Designing a minibinder for a GntR family regulator

An arginine, offering both a positive charge and a long stem to pack against, stands beside a patch of leucine and valine on the target, a GntR family transcription regulator from Pseudomonadota. All structures and binding outcomes here are computed estimates, not measurements.

Target sequence: MSDSDTSVVSRLRKLIGEGAFQQGERLGEVAMAEQLGVSRTPVRLAFRTLEQEGLLQRAGKRGFRVREFTEADVLCAVEVRGALEGLAARRLAEQGMSPALTAELEFWIQKGRDLLAKGYLEEQDVEVWSELNRHFHENIVGSAGSSVIGDAIARNNHLPFAAADSIIIDSEALDREYRKLQLAQVQHELVVQALRHGEGARAEMLMREHALIGLRYAELLDVGRHAPSG

Starting binder, 78 residues: MKFTPPARMVANDLGLLREFAKILKTDNSFDKMGDLLAYEREEIAKIKNPRNRAYLEGEVSELERRYRRLYREYKAAQ

Folding the sequences together gives this model.
């Protein structure tokens, strides 16, 4: 995918996530190309990519529409991911962590501490958090003693907003986002502590609660309404 | 009790901080806990529903007292 095509996909993904279009709204190639100031070809390719990601669906032969989800569907998808990741954490706690896995999780914990130590967020920190968060979740899921859980999570991730790292951080509210990441970092630390102590039920509960972090970004569930920050 | 959305966020945060209090063992972790409690108190002050605000003020005060006790015990053991 060229840099130009990646830019169009990213721009459209951002617009959809911000609620620029209504659920079920039909998007046309020509109109969108004019709106974005690009040719039709990268728009058509972006539409297909976004369909594969589950953000758009076909609307007849020539068109796409913003995929329709109820608030209940989104909440359920997040809960499914939380249940599956919680089960992985429980199984891992009961099996016991190897010294290598313990060191790996502690590395990502420390990276989060270092990122947040300065007391504020910069825009580039968002990508750093996304990477450490992905590694944290993948190591726990991948160490649950079977590929079945990870496979189920991958199937659930076809639903928009289900992936923990799909949340767009609002760069104009970085103070609020910083506090959210502090809390998420506390959650990571508590999960690792429960895993180290073999506390299966506690690890499961903590991981489930951690999955709800996406719901704290209410703008994904309430298009046109924002959290009261001021 | 039913919470408005801002109050529900605070209530969830305080539940998490109760769990975090169980693992405070370094200067850094105590500093982090103190900062987060102060932040939650600021958010509680912004809650418009007076019943929700009063309830959460009680919850955060209890947790602050617990935090101060734990901090004194930690420093005494240094």
């Amino acid at each position: 995918m060229s840099d130009s095509d990646t830019s169009v996909v990213s721009r459209l993904r951002k617009l959809i996530g911000e609620g620029a279009f209504q659920q079920g709204e039909r998007l046309g190639e020509v109109a969108m190309a004019e709106q974005l100031g690009v040719s039709r070809t990268p728009v058509r390719l972006a539409f297909r990519t976004l369909e594969q990601e589950g953000l758009l669906q076909r609307a007849g032969k020539r068109g796409f529409r913003v995929r329709e989800f109820t608030e209940a569907d989104v909440l359920c998808a997040v809960e499914v991911r939380g249940a599956l990741e919680g089960l992985a954490a429980r199984r891992l706690a009961e099996q016991g962590m190897s010294p290598a896995l313990t060191a790996e999780l502690e590395f990502w914990i420390q990276k989060g501490r270092d990122l947040l130590a300065k007391g504020y967020l910069e825009e580039q920190d968002v990508e750093v958090w996304s990477e450490l968060n992905r590694h944290f979740h993948e190591n726990i899921v991948g160490s649950a003693g079977s590929s079945v859980i990870g496979d189920a999570i991958a199937r659930n991730n076809h639903l928009p907003f289900a992936a923990a790292d799909s949340i767009i951080i609002d760069s104009e509210a970085l103070d609020r986002e910083y506090r959210k990441l502090q809390l998420a970092q506390v959650q990571h630390e508590l999960v690792v502590q429960a895993l180290r102590h073999g506390e299966g039920a506690r690890a499961e509960m903590l991981m489930r609660e951690h999955a709800l972090i996406g719901l704290r970004y209410a703008e994904l569930l309430d298009v046109g309404r924002h959290a009261p920050s001021g | 009790m039913k919470f408005t959305p801002p109050a529900r966020m605070v209530a969830n945060d305080l539940g998490l901080l109760r769990e975090f209090a169980k693992i405070l063992k370094t200067d850094n972790s105590f500093d982090k806990m103190g900062d987060l409690l102060a932040y939650e108190r600021e958010e509680i002050a912004k809650i418009k529903n007076p019943r929700n605000r009063a309830y959460l003020e009680g919850e955060v005060s209890e947790l602050e007292r617990r935090y101060r006790r734990l901090y004194r015990e930690y420093k005494a053991a240094q």

That arginine, Arg216, meets the binder's first helix, which also covers target Leu183, Val186 and Leu190. The second helix reaches target Arg179, Gln182 and Glu189. Each variant alters the working design, the best so far, and its changes are carried forward only where stated.

Q: Binder Asp13 pairs with target Arg216 and touches Leu183, while binder Leu16 lies against target Leu183, Val186, Gln187 and Leu190. Is D13I+L16Y a poorer binder than the starting design?

A: Yes, it is predicted to be far poorer. No reliable binding position emerges. Isoleucine cannot form the salt bridge, and tyrosine may crowd the patch.

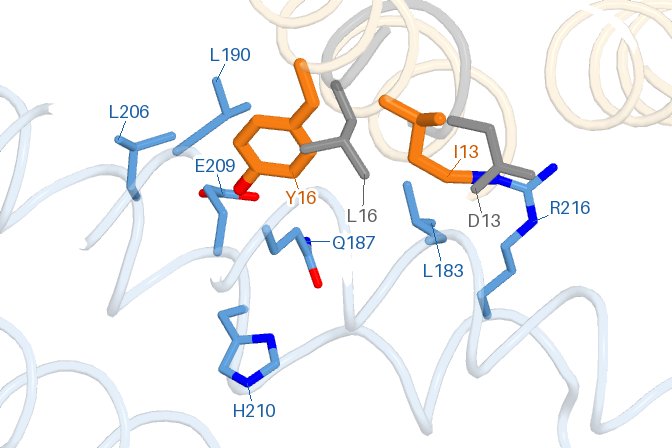
D13I+L16Y near target Leu183, Leu190 and Arg216, with old side chains gray, new ones orange and target residues blue. In every panel, a dashed line is a polar contact in that particular model; the text follows the consensus of the predictions, so the two can differ.

Q: Binder Leu17 grazes target Leu183, and binder Ile23 rests on target Leu190 and Gln193. Does L17M+I23A bind better or worse?

A: Far worse, by prediction. Its placement is uncertain. Alanine may leave a gap, or methionine may disturb the binder's own packing.

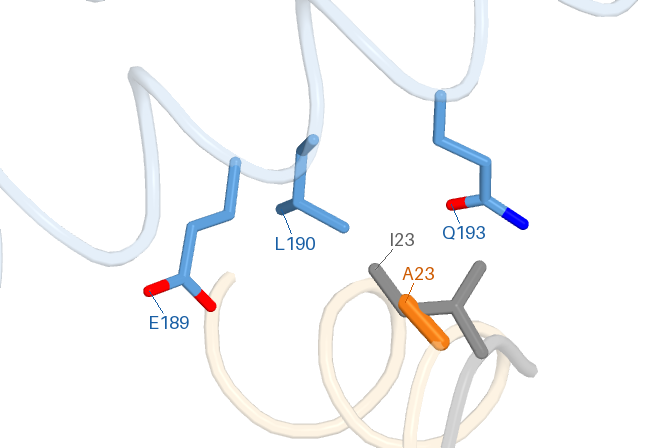
I23A near target Glu189, Leu190 and Gln193.

Q: Binder Thr4, in a loop, has no lasting target contact, whereas Ile23 meets target Leu190 and Gln193. Is T4Y+I23T bad news for binding?

A: No, the prediction is good news, and this becomes the working design. Tyr4 lies against target Leu212 and Leu215, while Thr23 only skims isoleucine's former partners. The binder shifts: its Met1 reaches target Glu71, its Phe3 reaches target Glu71 and Val74, and its Glu19 leaves target Leu190. The new ring plausibly anchors the loop, though neither change is tested alone.

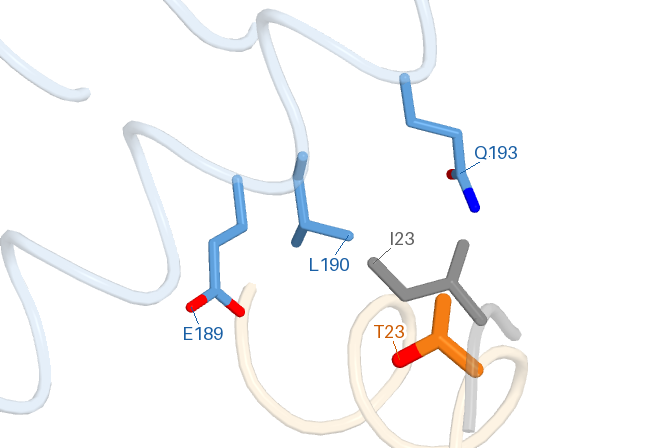
I23T near target Glu189, Leu190 and Gln193.

Q: Binder Tyr4 covers target Leu212 and Leu215, while Glu42, in the binder's second helix, has no steady target partner. With Y4T+E42R, is binding predicted to drop?

A: Yes, it is. The binder shifts and its Met1, Phe3 and Thr4 lose their hold, although its Asp35 gains a salt bridge to target Arg179. Binder Arg42 sits near that same arginine, so repulsion may compound the lost packing.

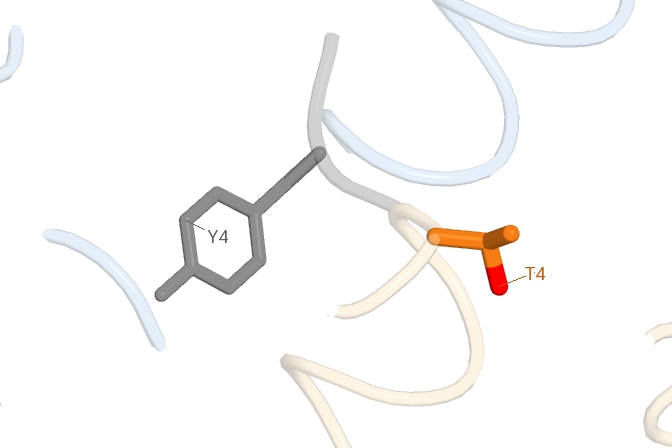
Y4T, with the two designs overlaid.

Q: Binder Phe3 touches target Glu71, Val74 and Ala218, and binder Leu17 brushes target Leu183. Does F3S+L17F reduce affinity?

A: Yes, predicted affinity falls sharply. No dependable arrangement appears. Serine probably forfeits the ring's packing, and phenylalanine may be too bulky at position 17.

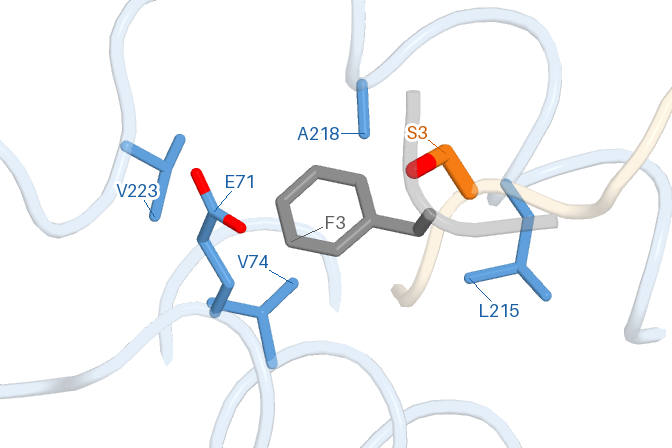
F3S overlaid near target Glu71, Val74 and Ala218.

Q: Binder Met9 leans on target Arg216, and binder Leu36 on target Gln182 and Leu183. Should M9Q+L36Q be a priority to make?

A: No, expected binding falls steeply. The binder cannot be placed with confidence, perhaps because polar amides replace greasy contacts on both helices.

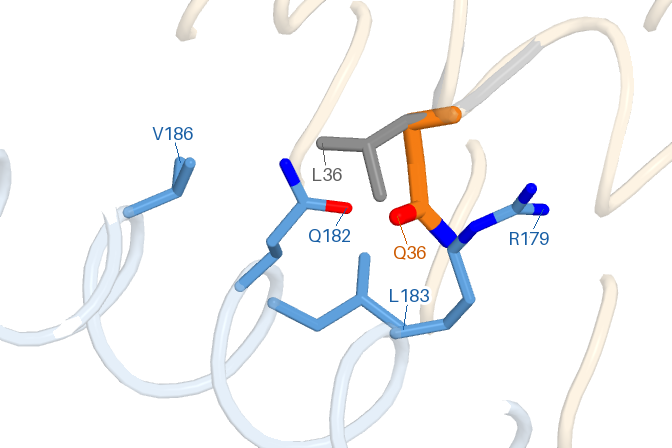
L36Q overlaid near target Gln182, Leu183 and Val186.

Q: Binder Met1 touches target Glu71, and binder Leu36 sits on target Gln182 and Leu183. Is M1W+L36G a poorer binder than the working design?

A: Yes, much poorer in the prediction. No convincing complex forms. Glycine removes the packing side chain and may loosen the helix, while tryptophan may not fit.

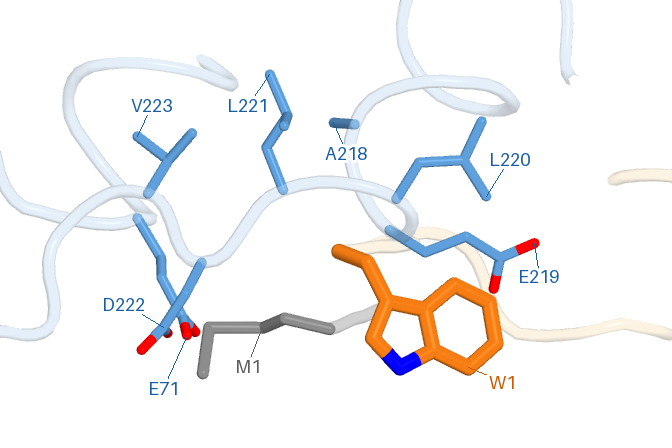
M1W overlaid near target Glu71, Ala218 and Val223.

Q: Binder Leu16 nestles among target Leu183, Val186, Gln187 and Leu190, and binder Lys32 pairs with target Glu189. Does L16G+K32E bind better or worse?

A: Neither: computed binding is about the same, and the working design stays. However, the binder moves elsewhere. Its Glu32 forms salt bridges with target Arg44, Arg48 and Arg58, and its Gly16 grazes target Ser2, Asp5 and Leu45. The tie therefore does not show that Leu16 is dispensable at the original site.

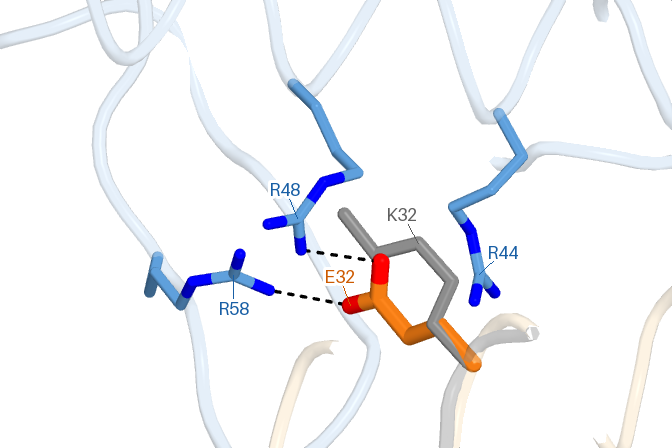
K32E overlaid near target Arg44, Arg48 and Arg58.

Q: Binder Lys32 bridges to target Glu189, and binder Tyr39 lies against target Arg179. Is K32H+Y39E bad news?

A: Yes, very bad news for predicted binding. Its position is unresolved. Mostly neutral histidine probably weakens the charge pair, and glutamate lacks tyrosine's broad packing surface.

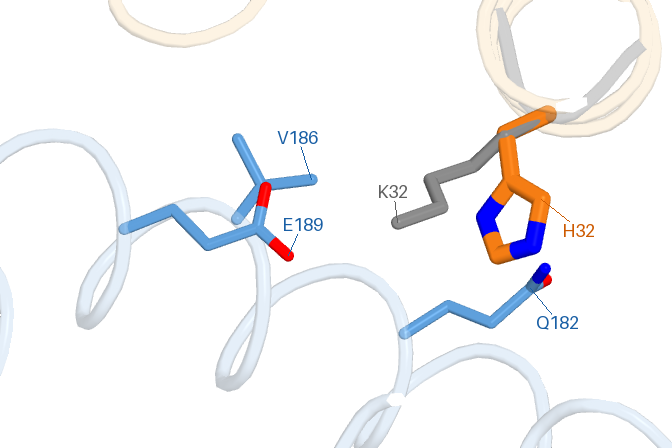
K32H overlaid near target Gln182, Val186 and Glu189.

Q: Binder Tyr4 rests on target Leu212 and Leu215, and binder Glu40 just reaches target Leu183. Suppose Y4T+E40D is introduced: is binding predicted to drop?

A: Yes, a long way. The binder shifts and its Asp40 pairs with target Arg179, but its Met1, Phe3 and Thr4 again lose contact. The repetition suggests that Tyr4 holds the loop down.

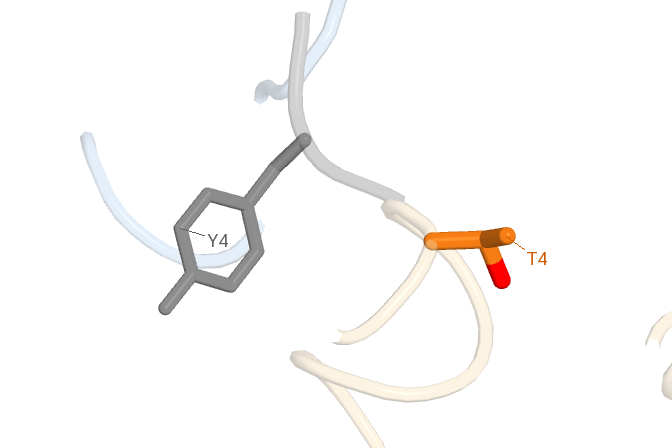
Y4T, with the two designs superimposed.

Q: Binder Asn12 skims target Glu209 and Leu212, and binder Leu36 presses on target Gln182 and Leu183. Does N12H+L36Y reduce affinity?

A: Yes, modelled affinity decreases greatly. No trustworthy fit is found, possibly because one or both rings are too large for their places.

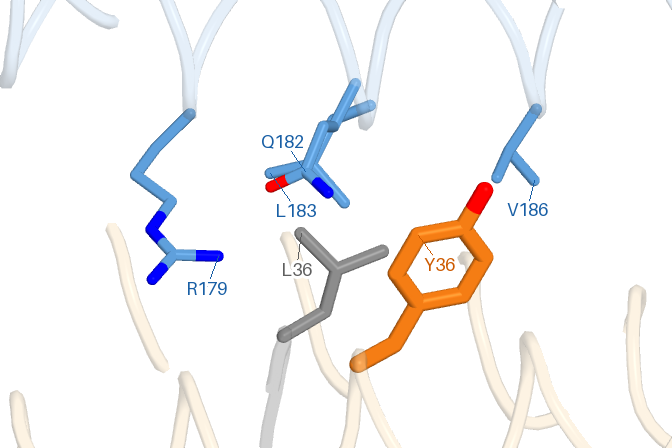
L36Y near target Arg179, Gln182 and Leu183.

Q: Binder Phe20 covers target Val186, and binder Glu40 brushes target Leu183. Does F20N+E40L deserve priority?

A: No, predicted binding is far weaker. The binder finds no clear seat. Small, polar asparagine is probably a poor cover for valine, though the new leucine may contribute.

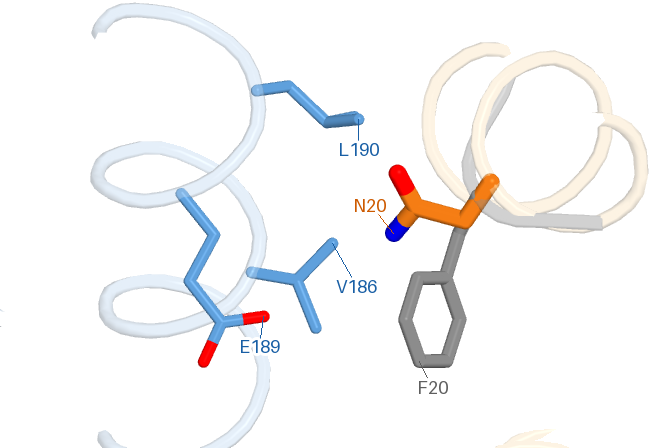
F20N overlaid near target Val186, Glu189 and Leu190.

Q: Binder Met9 lies along target Arg216, and binder Lys32 pairs with target Glu189. Is M9F+K32M a poorer binder?

A: No, it is predicted to be better, and it becomes the working design. Phe9 keeps the contact with target Arg216, while Met32 trades the salt bridge for light contact with target Gln182, Gln185 and Val186. An aromatic face may suit arginine's flat, charged end, but either change could account for the gain.

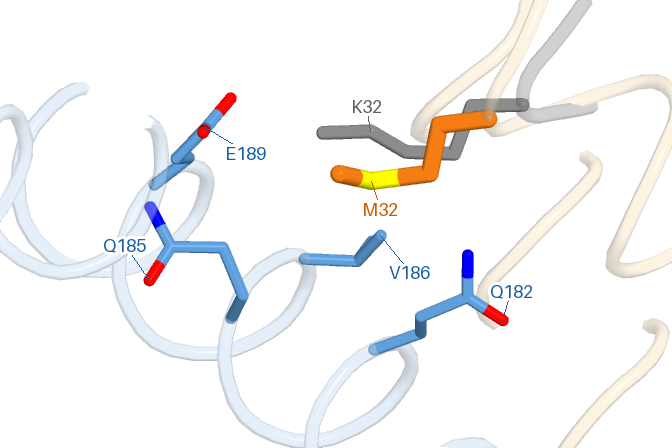
K32M near target Gln182, Gln185, Val186 and Glu189.

Q: Binder Asn12 now hydrogen bonds to target Glu209, and binder Phe20 still covers target Val186. Does N12K+F20Q bind better or worse?

A: Much worse, as computed. The binder relocates, with its Gln20 on target Leu45 and its Lys12 lacking a steady partner. Losing both hydrogen bond and ring probably undermines the original fit.

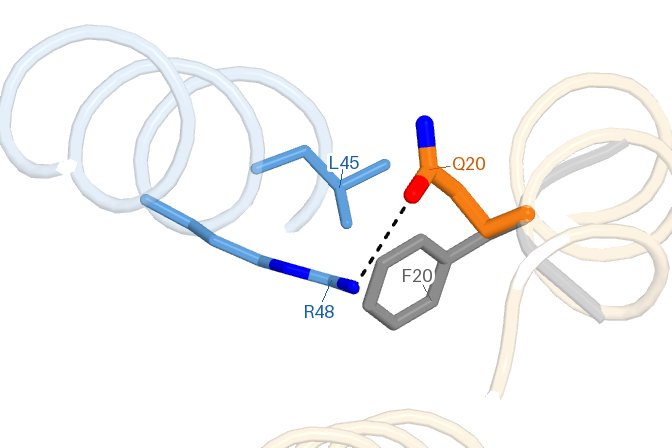
F20Q overlaid near target Leu45 and Arg48.

Q: Binder Phe9 leans on target Arg216, while binder Met33 makes no lasting target contact. Is F9R+M33L bad news?

A: Yes, predicted binding suffers badly. The binder sits differently, its Arg9 grazing target Ser39 and its Leu33 unengaged. Repulsion between Arg9 and target Arg216 may disfavor the original site.

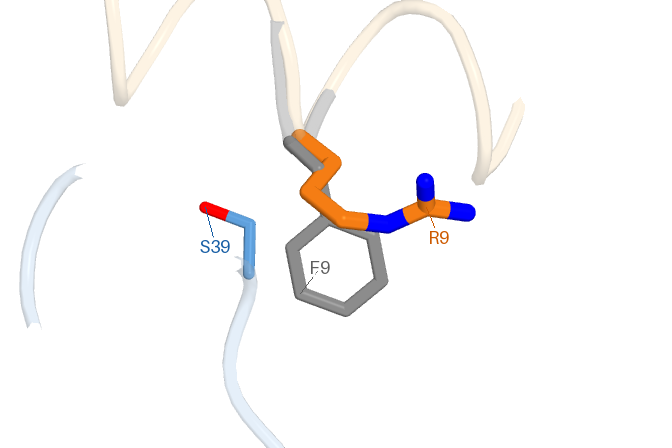
F9R overlaid near target Ser39.

Q: Binder Tyr4 now contacts target Leu75, Leu212 and Leu215 and hydrogen bonds to Glu79, while binder Phe9 meets target Arg216. With Y4S+F9E, is binding predicted to drop?

A: Yes, steeply. In a different arrangement, Ser4 has no stable contact, and Glu9 touches target Ser39 and hydrogen bonds to its backbone. An opposite charge for target Arg216 apparently cannot make up for losing both rings.

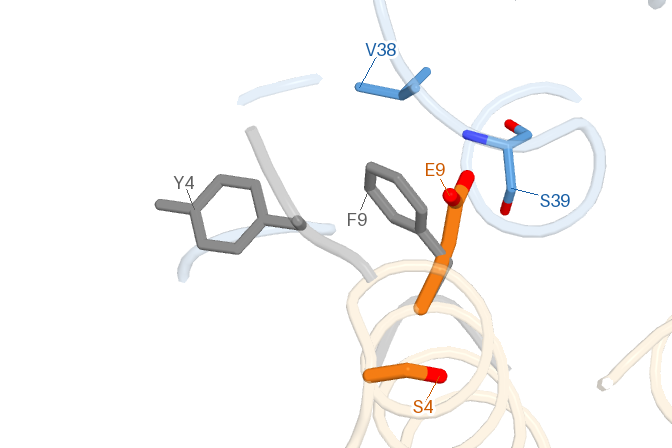
Y4S+F9E overlaid near target Val38 and Ser39.

The best design overall carries T4Y+M9F+I23T+K32M. It is predicted to bind far better than the start, with a confidently modelled interface.

Final sequence: MKFYPPARFVANDLGLLREFAKTLKTDNSFDMMGDLLAYEREEIAKIKNPRNRAYLEGEVSELERRYRRLYREYKAAQ

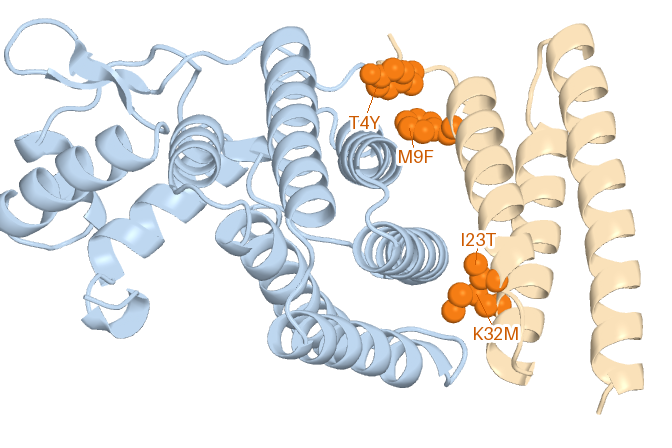
The final complex, with the target pale blue, the binder pale orange and changed side chains as orange spheres.

The predictions favor an aromatic binder loop, with Phe3 against target Glu71 and Leu75, and Tyr4 on target Leu75, Leu212 and Leu215, hydrogen bonding to Glu79. In the first helix, they favor aromatic Phe9 and acidic Asp13 at target Arg216, and hydrophobic Leu16 and Phe20 around target Val186. Binder Asn12 and Glu19 add polar links to target Glu209 and Arg202. In the second helix, they favor Leu36 against target Gln182 and Leu183, and Tyr39 against target Arg179. The salt bridge from binder position 32 appears dispensable.

Because changes come in pairs, these preferences are inferences. The predictions argue against small polar residues at binder positions 3 and 4, polar or charged ones at 9 and 20, and glycine, glutamine or tyrosine at 36.